# Mutating a minibinder against a Bacillota endonuclease

A phenylalanine on a helix, beside a beta strand that a partner can pair with, marks this site on a DNA/RNA non-specific endonuclease from Bacillota. The binder is a 67-residue minibinder. However plausible they look, all the structures and binding effects here are computed, not measured.

Target, possibly one domain of the protein: MPTQKRGAIGMVKPTGWHTIKYDHVDGKYLYNRCHLIGYQLTAENANKQNLITGTRYLNVEGMLPFENLVADYVKETNNHVLYRVTPIFKGNDLVAKGVLIEGKSVEDKGEGVTFNVFCYNTQPKVSIDYKTGYSHLK

Starting binder: VISVPDPEAEARRLARRLRRRAGTDVPSYANLVVVDPDGDVYRIRILVRRNPDGSLRETVEIEKIRR

Structure prediction before any mutation:
Amino acid sequence: MPTQKRGAIGMVKPTGWHTIKYDHVDGKYLYNRCHLIGYQLTAENANKQNLITGTRYLNVEGMLPFENLVADYVKETNNHVLYRVTPIFKGNDLVAKGVLIEGKSVEDKGEGVTFNVFCYNTQPKVSIDYKTGYSHLK
Amino acid sequence: VISVPDPEAEARRLARRLRRRAGTDVPSYANLVVVDPDGDVYRIRILVRRNPDGSLRETVEIEKIRR
């Protein structure tokens, strides 16, 4: 009997995805799914085109503080933020070198919050082959 | 505006985050308006870029502003 439901995003495997654990990684799994959030993206969050393969470090140490900044702004002002994630790939690599994250508060044309931040898609103590997504301890 | 307990500490925290993430091809920057517990409003502007030789160029500005 199949399970009731898997999370739609949990079934998507972005390019270069590998399910691999390292003891020192918070949460153990090296890779987490990273959403690409553009201006007028479709409602298809599970669409493979809307996700990239990102390390735990990219997600937690890189992106999360700025996601929280956006969430705090929205909660405190009830206004909107345009938030976009742009992956930066070398050549035909399957895994991005990093992401450019951009945010801009809409109603005040960026006065309240504006950021443009590059976040490296790396993991301390792990060597990543960006062509394939395979990895090993340094 | 976002409520923060200490605008100077918030600016230093953001600058550290940007320094760890600055790339050679794309500068990292943030601009935000915050309010402290006394109700004072500040604008924080941070720009960080990494030169090709690996050195950092950083500007951190904190300005108390009026509503």

That phenylalanine is the target's Phe66. The binder's first helix lies against it, while the binder's first strand pairs with the target backbone at Gly112, Thr114 and Asn116. Each round mutates the working design, the best so far, and is judged against it.

## Round 1: S3P and G23D

Q: Do S3P and G23D favour binding or disfavour it?

A: They disfavour it, by prediction. Binder loop residue Ser3 hydrogen-bonds to the target's Glu76 through both backbone and side chain, while Gly23, in another loop, only grazes the target's Tyr120. The variant cannot be placed reliably. Proline can donate neither hydrogen bond, a plausible cost, though G23D may contribute.

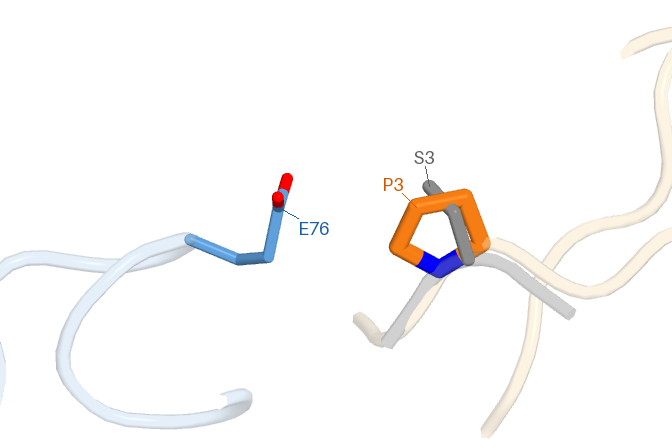
S3P beside target Glu76, with the old side chain gray, the new one orange and the target blue. In every panel, a dashed line is a polar contact in that particular model; only those that persist from model to model count as bonds in the text.

## Round 2: S28Y

Q: Does S28Y make this binder stickier to the target?

A: No, it is predicted to be less sticky. Ser28, on the binder's first strand, hydrogen-bonds to the backbone of target Phe118. The variant's contacts are uncertain, but tyrosine is probably too long to put its hydroxyl in the same spot.

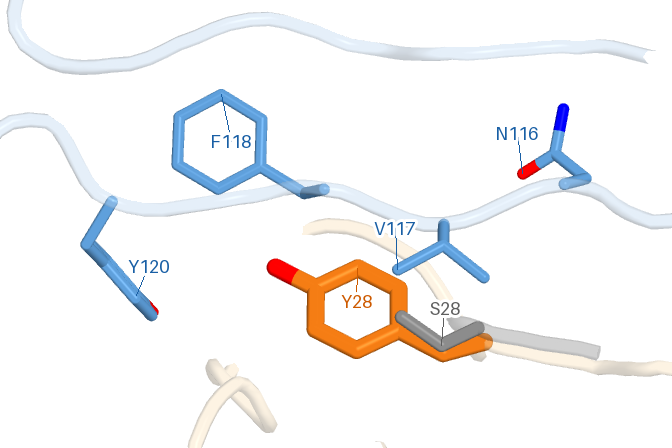
S28Y with target Asn116, Val117, Phe118 and Tyr120.

## Round 3: I2Y and Y29H

Q: Would I2Y with Y29H count as affinity-maturing?

A: No, the pair erodes predicted affinity. Binder loop residue Ile2 rests on target Leu69 and Tyr73. On the binder's first strand, Tyr29 lies against target Phe115 and Asn116, pairing backbones with the latter. No trustworthy complex emerges. Added polarity might spoil either patch, but neither mutation can be singled out.

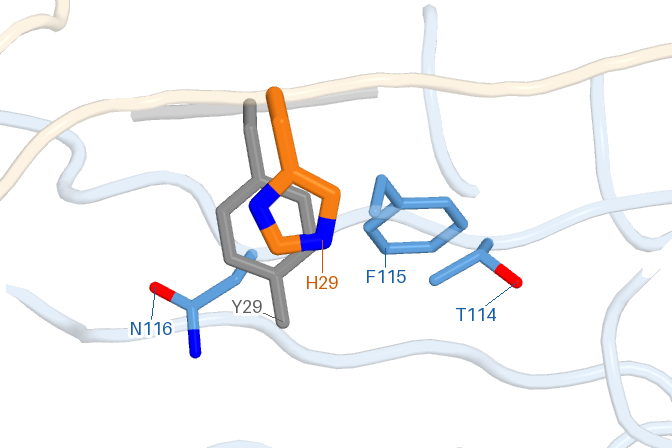
Y29H with target Thr114, Phe115 and Asn116.

## Round 4: P27T

Q: Would P27T tighten or loosen the grip on the target?

A: Neither, in the model. Proline and threonine alike only brush target Asn116 from this binder loop, so little seems at stake. The binder's Tyr29 gains contact with target Thr114, but the mutation is not kept.

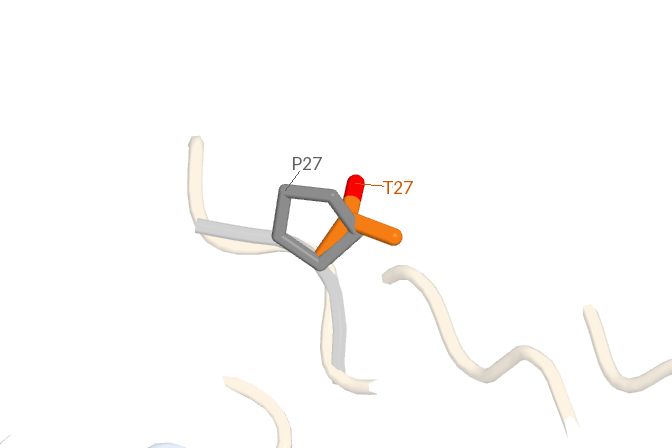
P27T, with no target residue near enough to draw.

## Round 5: A22T and Y29F

Q: What happens to affinity when A22T and Y29F are introduced?

A: Predicted affinity holds steady, and neither is kept. Binder loop position 22 loses its backbone hydrogen bond to target Tyr120. The binder's Phe29 retains tyrosine's contacts and adds target Thr114. The hydroxyl looks dispensable, although the two mutations could be offsetting each other.

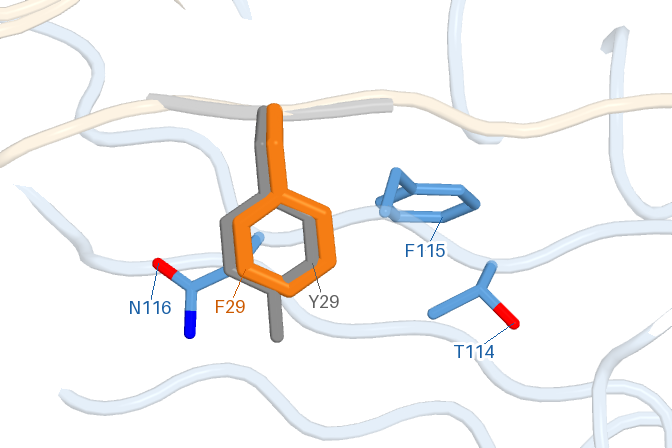
Y29F with target Thr114, Phe115 and Asn116.

## Round 6: V33I

Q: Does V33I favour binding or disfavour it?

A: Neither, the prediction suggests, so valine stays. On the binder's first strand, both residues touch target Glu111 and pair backbones with Gly112, though isoleucine loses the packing against that glycine. The extra carbon apparently buys nothing.

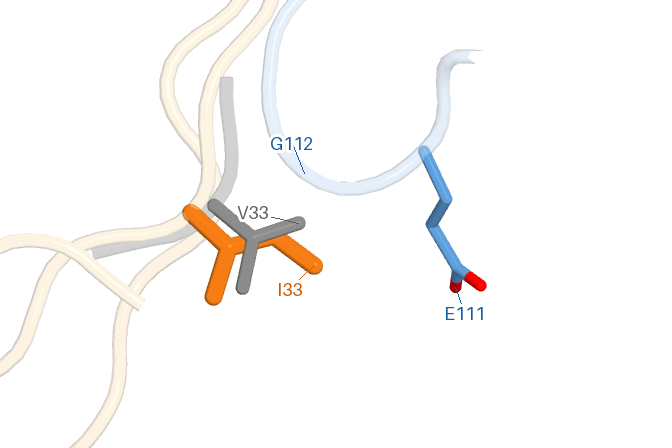
V33I with target Glu111 and Gly112.

## Round 7: N31V

Q: Does N31V make the binder stickier?

A: No, it is predicted to be far less sticky. Asn31, on the binder's first strand, pairs backbones with target Thr114. Valine could in principle do likewise, and the variant has no dependable placement, so the contacts leave this large loss unexplained.

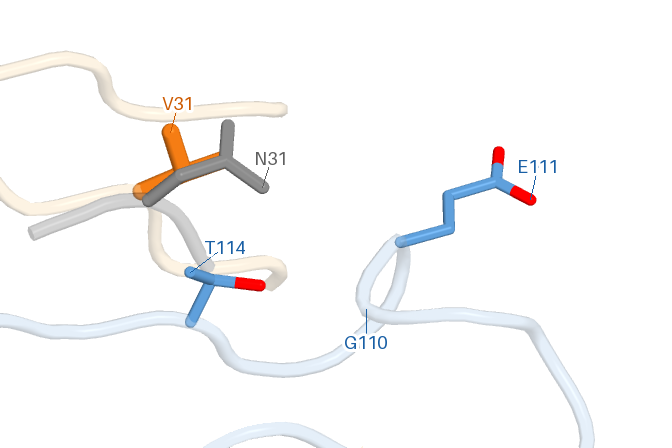
N31V overlaid on the earlier design's pose, with target Gly110, Glu111 and Thr114.

## Round 8: Y29E and R43L

Q: Would Y29E with R43L mature affinity?

A: No, computed affinity erodes sharply. The binder gives up the ring that lies on target Phe115 and Asn116, along with the salt bridge from Arg43, on its second strand, to target Glu111. Either loss could matter, and how the variant would sit is unclear.

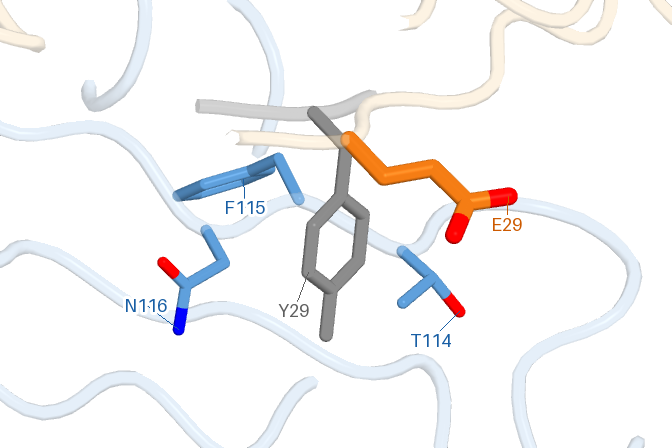
Y29E overlaid on the earlier design's pose, with target Thr114, Phe115 and Asn116.

## Round 9: E10L and A30I

Q: Would E10L and A30I tighten or loosen the grip?

A: They tighten the modelled grip, and both join the working design. On the binder's first strand, Ala30 hardly reaches the target, whereas Ile30 presses against its Phe115. The binder's Leu32 also gains target Leu69, although Leu14, Leu18 and Ala22 lose their respective contacts with target Phe66, Val117 and Tyr120. Position 10, in the binder's first helix, makes no lasting contact either way. Better hydrophobic filling is a reasonable inference, but an indirect effect of E10L remains possible.

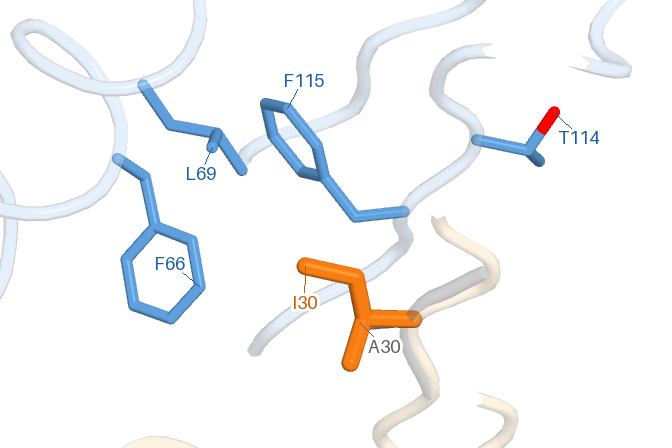
A30I with target Phe66, Leu69, Thr114 and Phe115.

## Round 10: L18F

Q: What happens to affinity with L18F?

A: Predicted affinity falls, so leucine stays. In the binder's first helix, Leu18 now touches target Phe66, whereas phenylalanine meets Val117 instead. The binder's Arg17 and Arg20 gain polar contacts with target Glu61 and Tyr57, respectively, while its Arg21 loses a hydrogen bond to target Gly62. The larger ring may nudge the helix into a poorer fit.

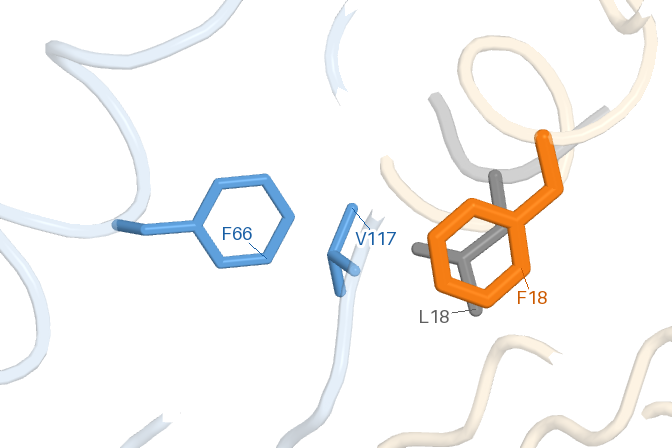
L18F with target Phe66 and Val117.

## Round 11: R21N

Q: Does R21N favour binding or disfavour it?

A: It favours predicted binding and is kept. From the binder's first helix, Arg21 hydrogen-bonds to the backbone of target Glu61 and Gly62. Asparagine bonds instead to the backbone of Phe118 and Tyr120, nestling against both and Cys119. The binder's Leu18 gains target Val117, and its Ile30 gains target Phe66. The shorter side chain may let the surfaces settle closer.

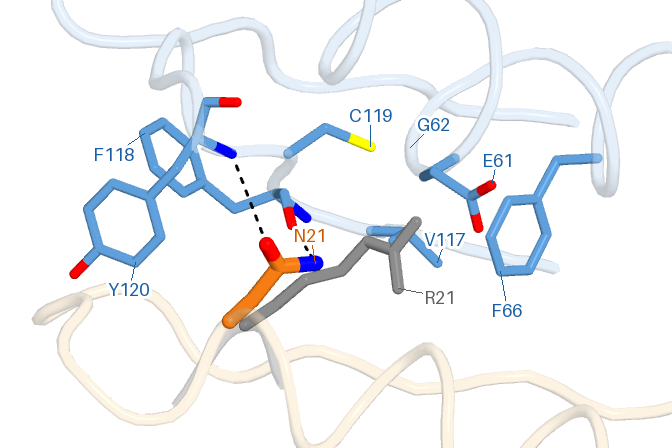
R21N with target Glu61, Gly62, Phe118, Cys119 and Tyr120.

## Round 12: I2F

Q: Does I2F make the binder stickier?

A: No, it is modelled as about equally sticky, and isoleucine stays. Phenylalanine keeps this loop's contacts with target Leu69 and Tyr73 and adds Glu76. A ring seems tolerable here, so size alone probably does not explain round 3.

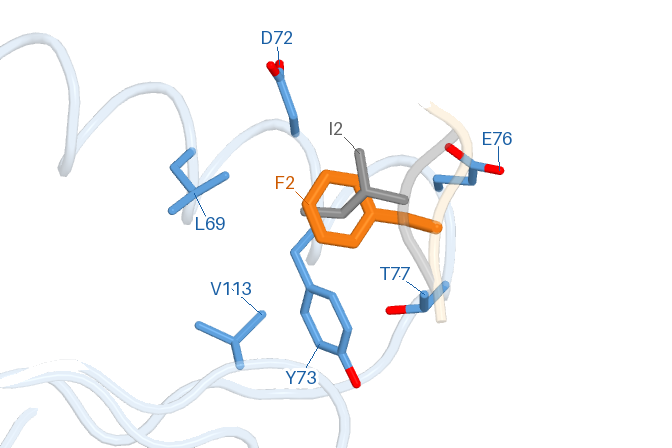
I2F with target Leu69, Tyr73 and Glu76.

## Round 13: R17I

Q: Would R17I be an affinity-maturing change?

A: Yes, it matures predicted affinity and is carried forward. This position in the binder's first helix loses a salt bridge to target Glu61 but stays against Pro65 and Phe66, a nonpolar surface that plausibly prefers isoleucine. Meanwhile the binder's Arg20 gains packing and a hydrogen bond with target Glu61, and its Leu14 reaches target Leu69.

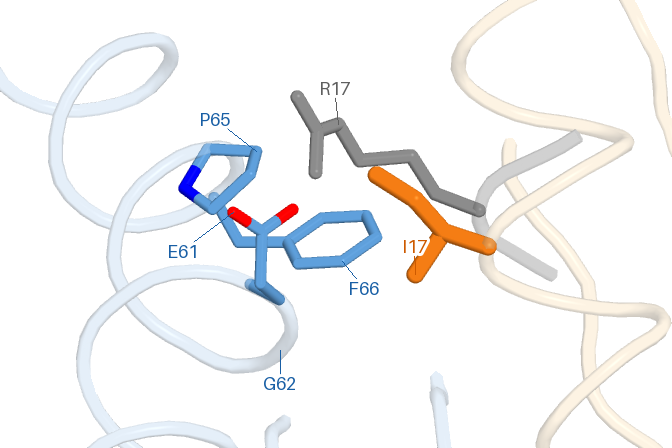
R17I with target Glu61, Gly62, Pro65 and Phe66.

## Round 14: L32S

Q: Would L32S tighten or loosen the grip?

A: It is expected to loosen it, so leucine stays. From the binder's first strand, Leu32 spans the target's helix and strand at Leu69 and Val113. Small, polar serine scarcely reaches them, probably leaving that greasy patch poorly covered.

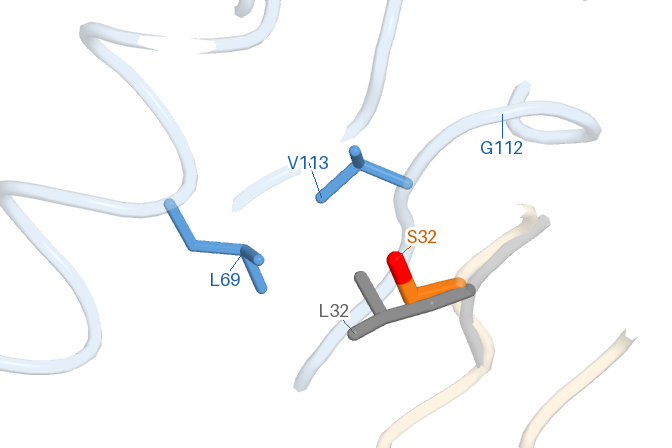
L32S with target Leu69, Gly112 and Val113.

## Round 15: S28N and N31T

Q: What happens to affinity when S28N and N31T enter the first strand?

A: Predicted affinity rises, and both are kept. The binder's Asn28 preserves the hydrogen bond to target Phe118 and adds packing against Val117. Its Thr31 still pairs with target Thr114 but lacks a bond that Asn31 by now makes to the backbone of target Glu111. The binder's Arg20 and Tyr29 lose packing against target Tyr57 and Thr114, respectively. Neither mutation can claim the gain alone. Since threonine resembles valine in shape, round 7 may reflect lost polarity more than branching.

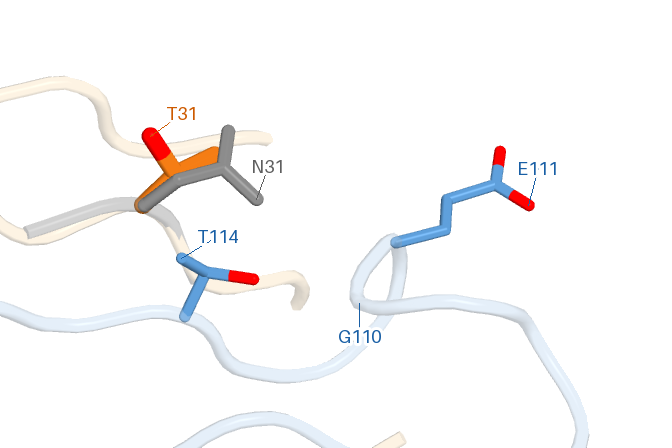
N31T with target Gly110, Glu111 and Thr114.

## Round 16: R20M and N28D

Q: Do R20M and N28D favour binding or disfavour it?

A: They disfavour it in the model, and both are dropped. Arg20, in the binder's first helix, hydrogen-bonds to target Tyr57 and the Glu61 backbone, and forms a salt bridge with Glu61. Methionine merely leans on Tyr57. The binder's Asp28 keeps asparagine's contacts, and its Tyr29 regains target Phe115. Losing arginine's polar network is a likely cost, though the new negative charge may also hurt.

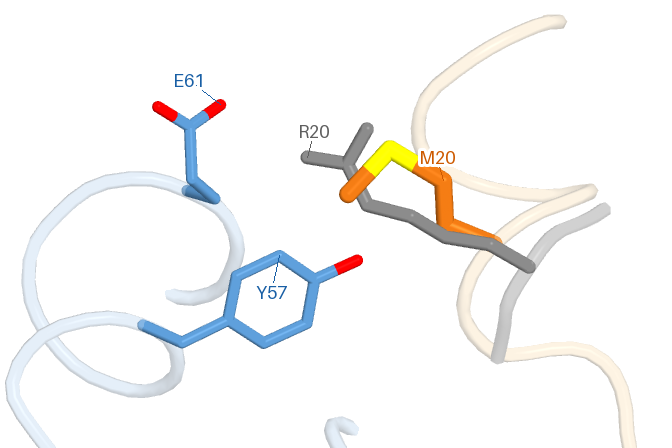
R20M with target Tyr57 and Glu61.

## The resulting design

The best design comes from round 15 and carries E10L, R17I, R21N, S28N, A30I and N31T. It is predicted to bind far better than the starting binder, with a confidently modelled interface.

Final binder: VISVPDPEALARRLARILRRNAGTDVPNYITLVVVDPDGDVYRIRILVRRNPDGSLRETVEIEKIRR

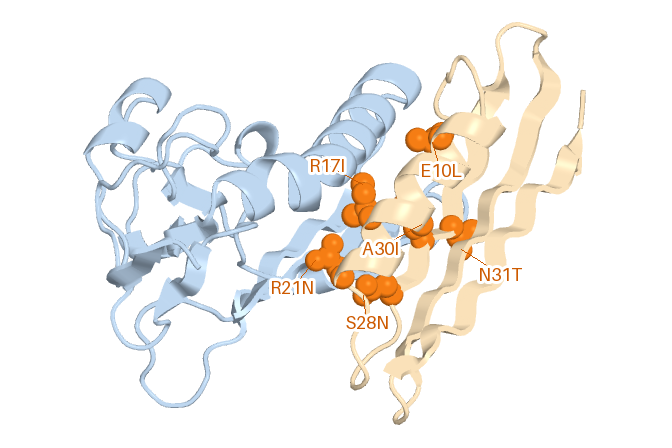
The whole final complex, with the target pale blue, the binder pale orange and side chains that differ from the start as orange spheres.

## What this target wants

The predictions favour a binder strand whose positions 29, 31 and 33 pair with the target backbone at Asn116, Thr114 and Gly112. Beside it, they favour aliphatic side chains: the binder's Leu14, Ile17, Leu18, Ile30 and Leu32 together cover target Pro65, Phe66, Leu69, Val113, Phe115 and Val117. Binder position 2 accepts isoleucine or phenylalanine, 33 valine or isoleucine, and 29 apparently tyrosine or phenylalanine.

Around that core, the favoured design is polar. Its Asn21 and Asn28 reach the target backbone at Tyr120 and Phe118, its Arg20 and Arg43 meet target Glu61 and Glu111, and its Ser3 bonds to target Glu76. Threonine suits binder position 31, at least alongside Asn28.

The predictions argue against a bulky ring at binder position 18 or 28, valine at 31 and serine at 32. More tentatively, because these mutations come in pairs, they discourage proline at 3, histidine or glutamate at 29, and removing the arginine at 20 or 43.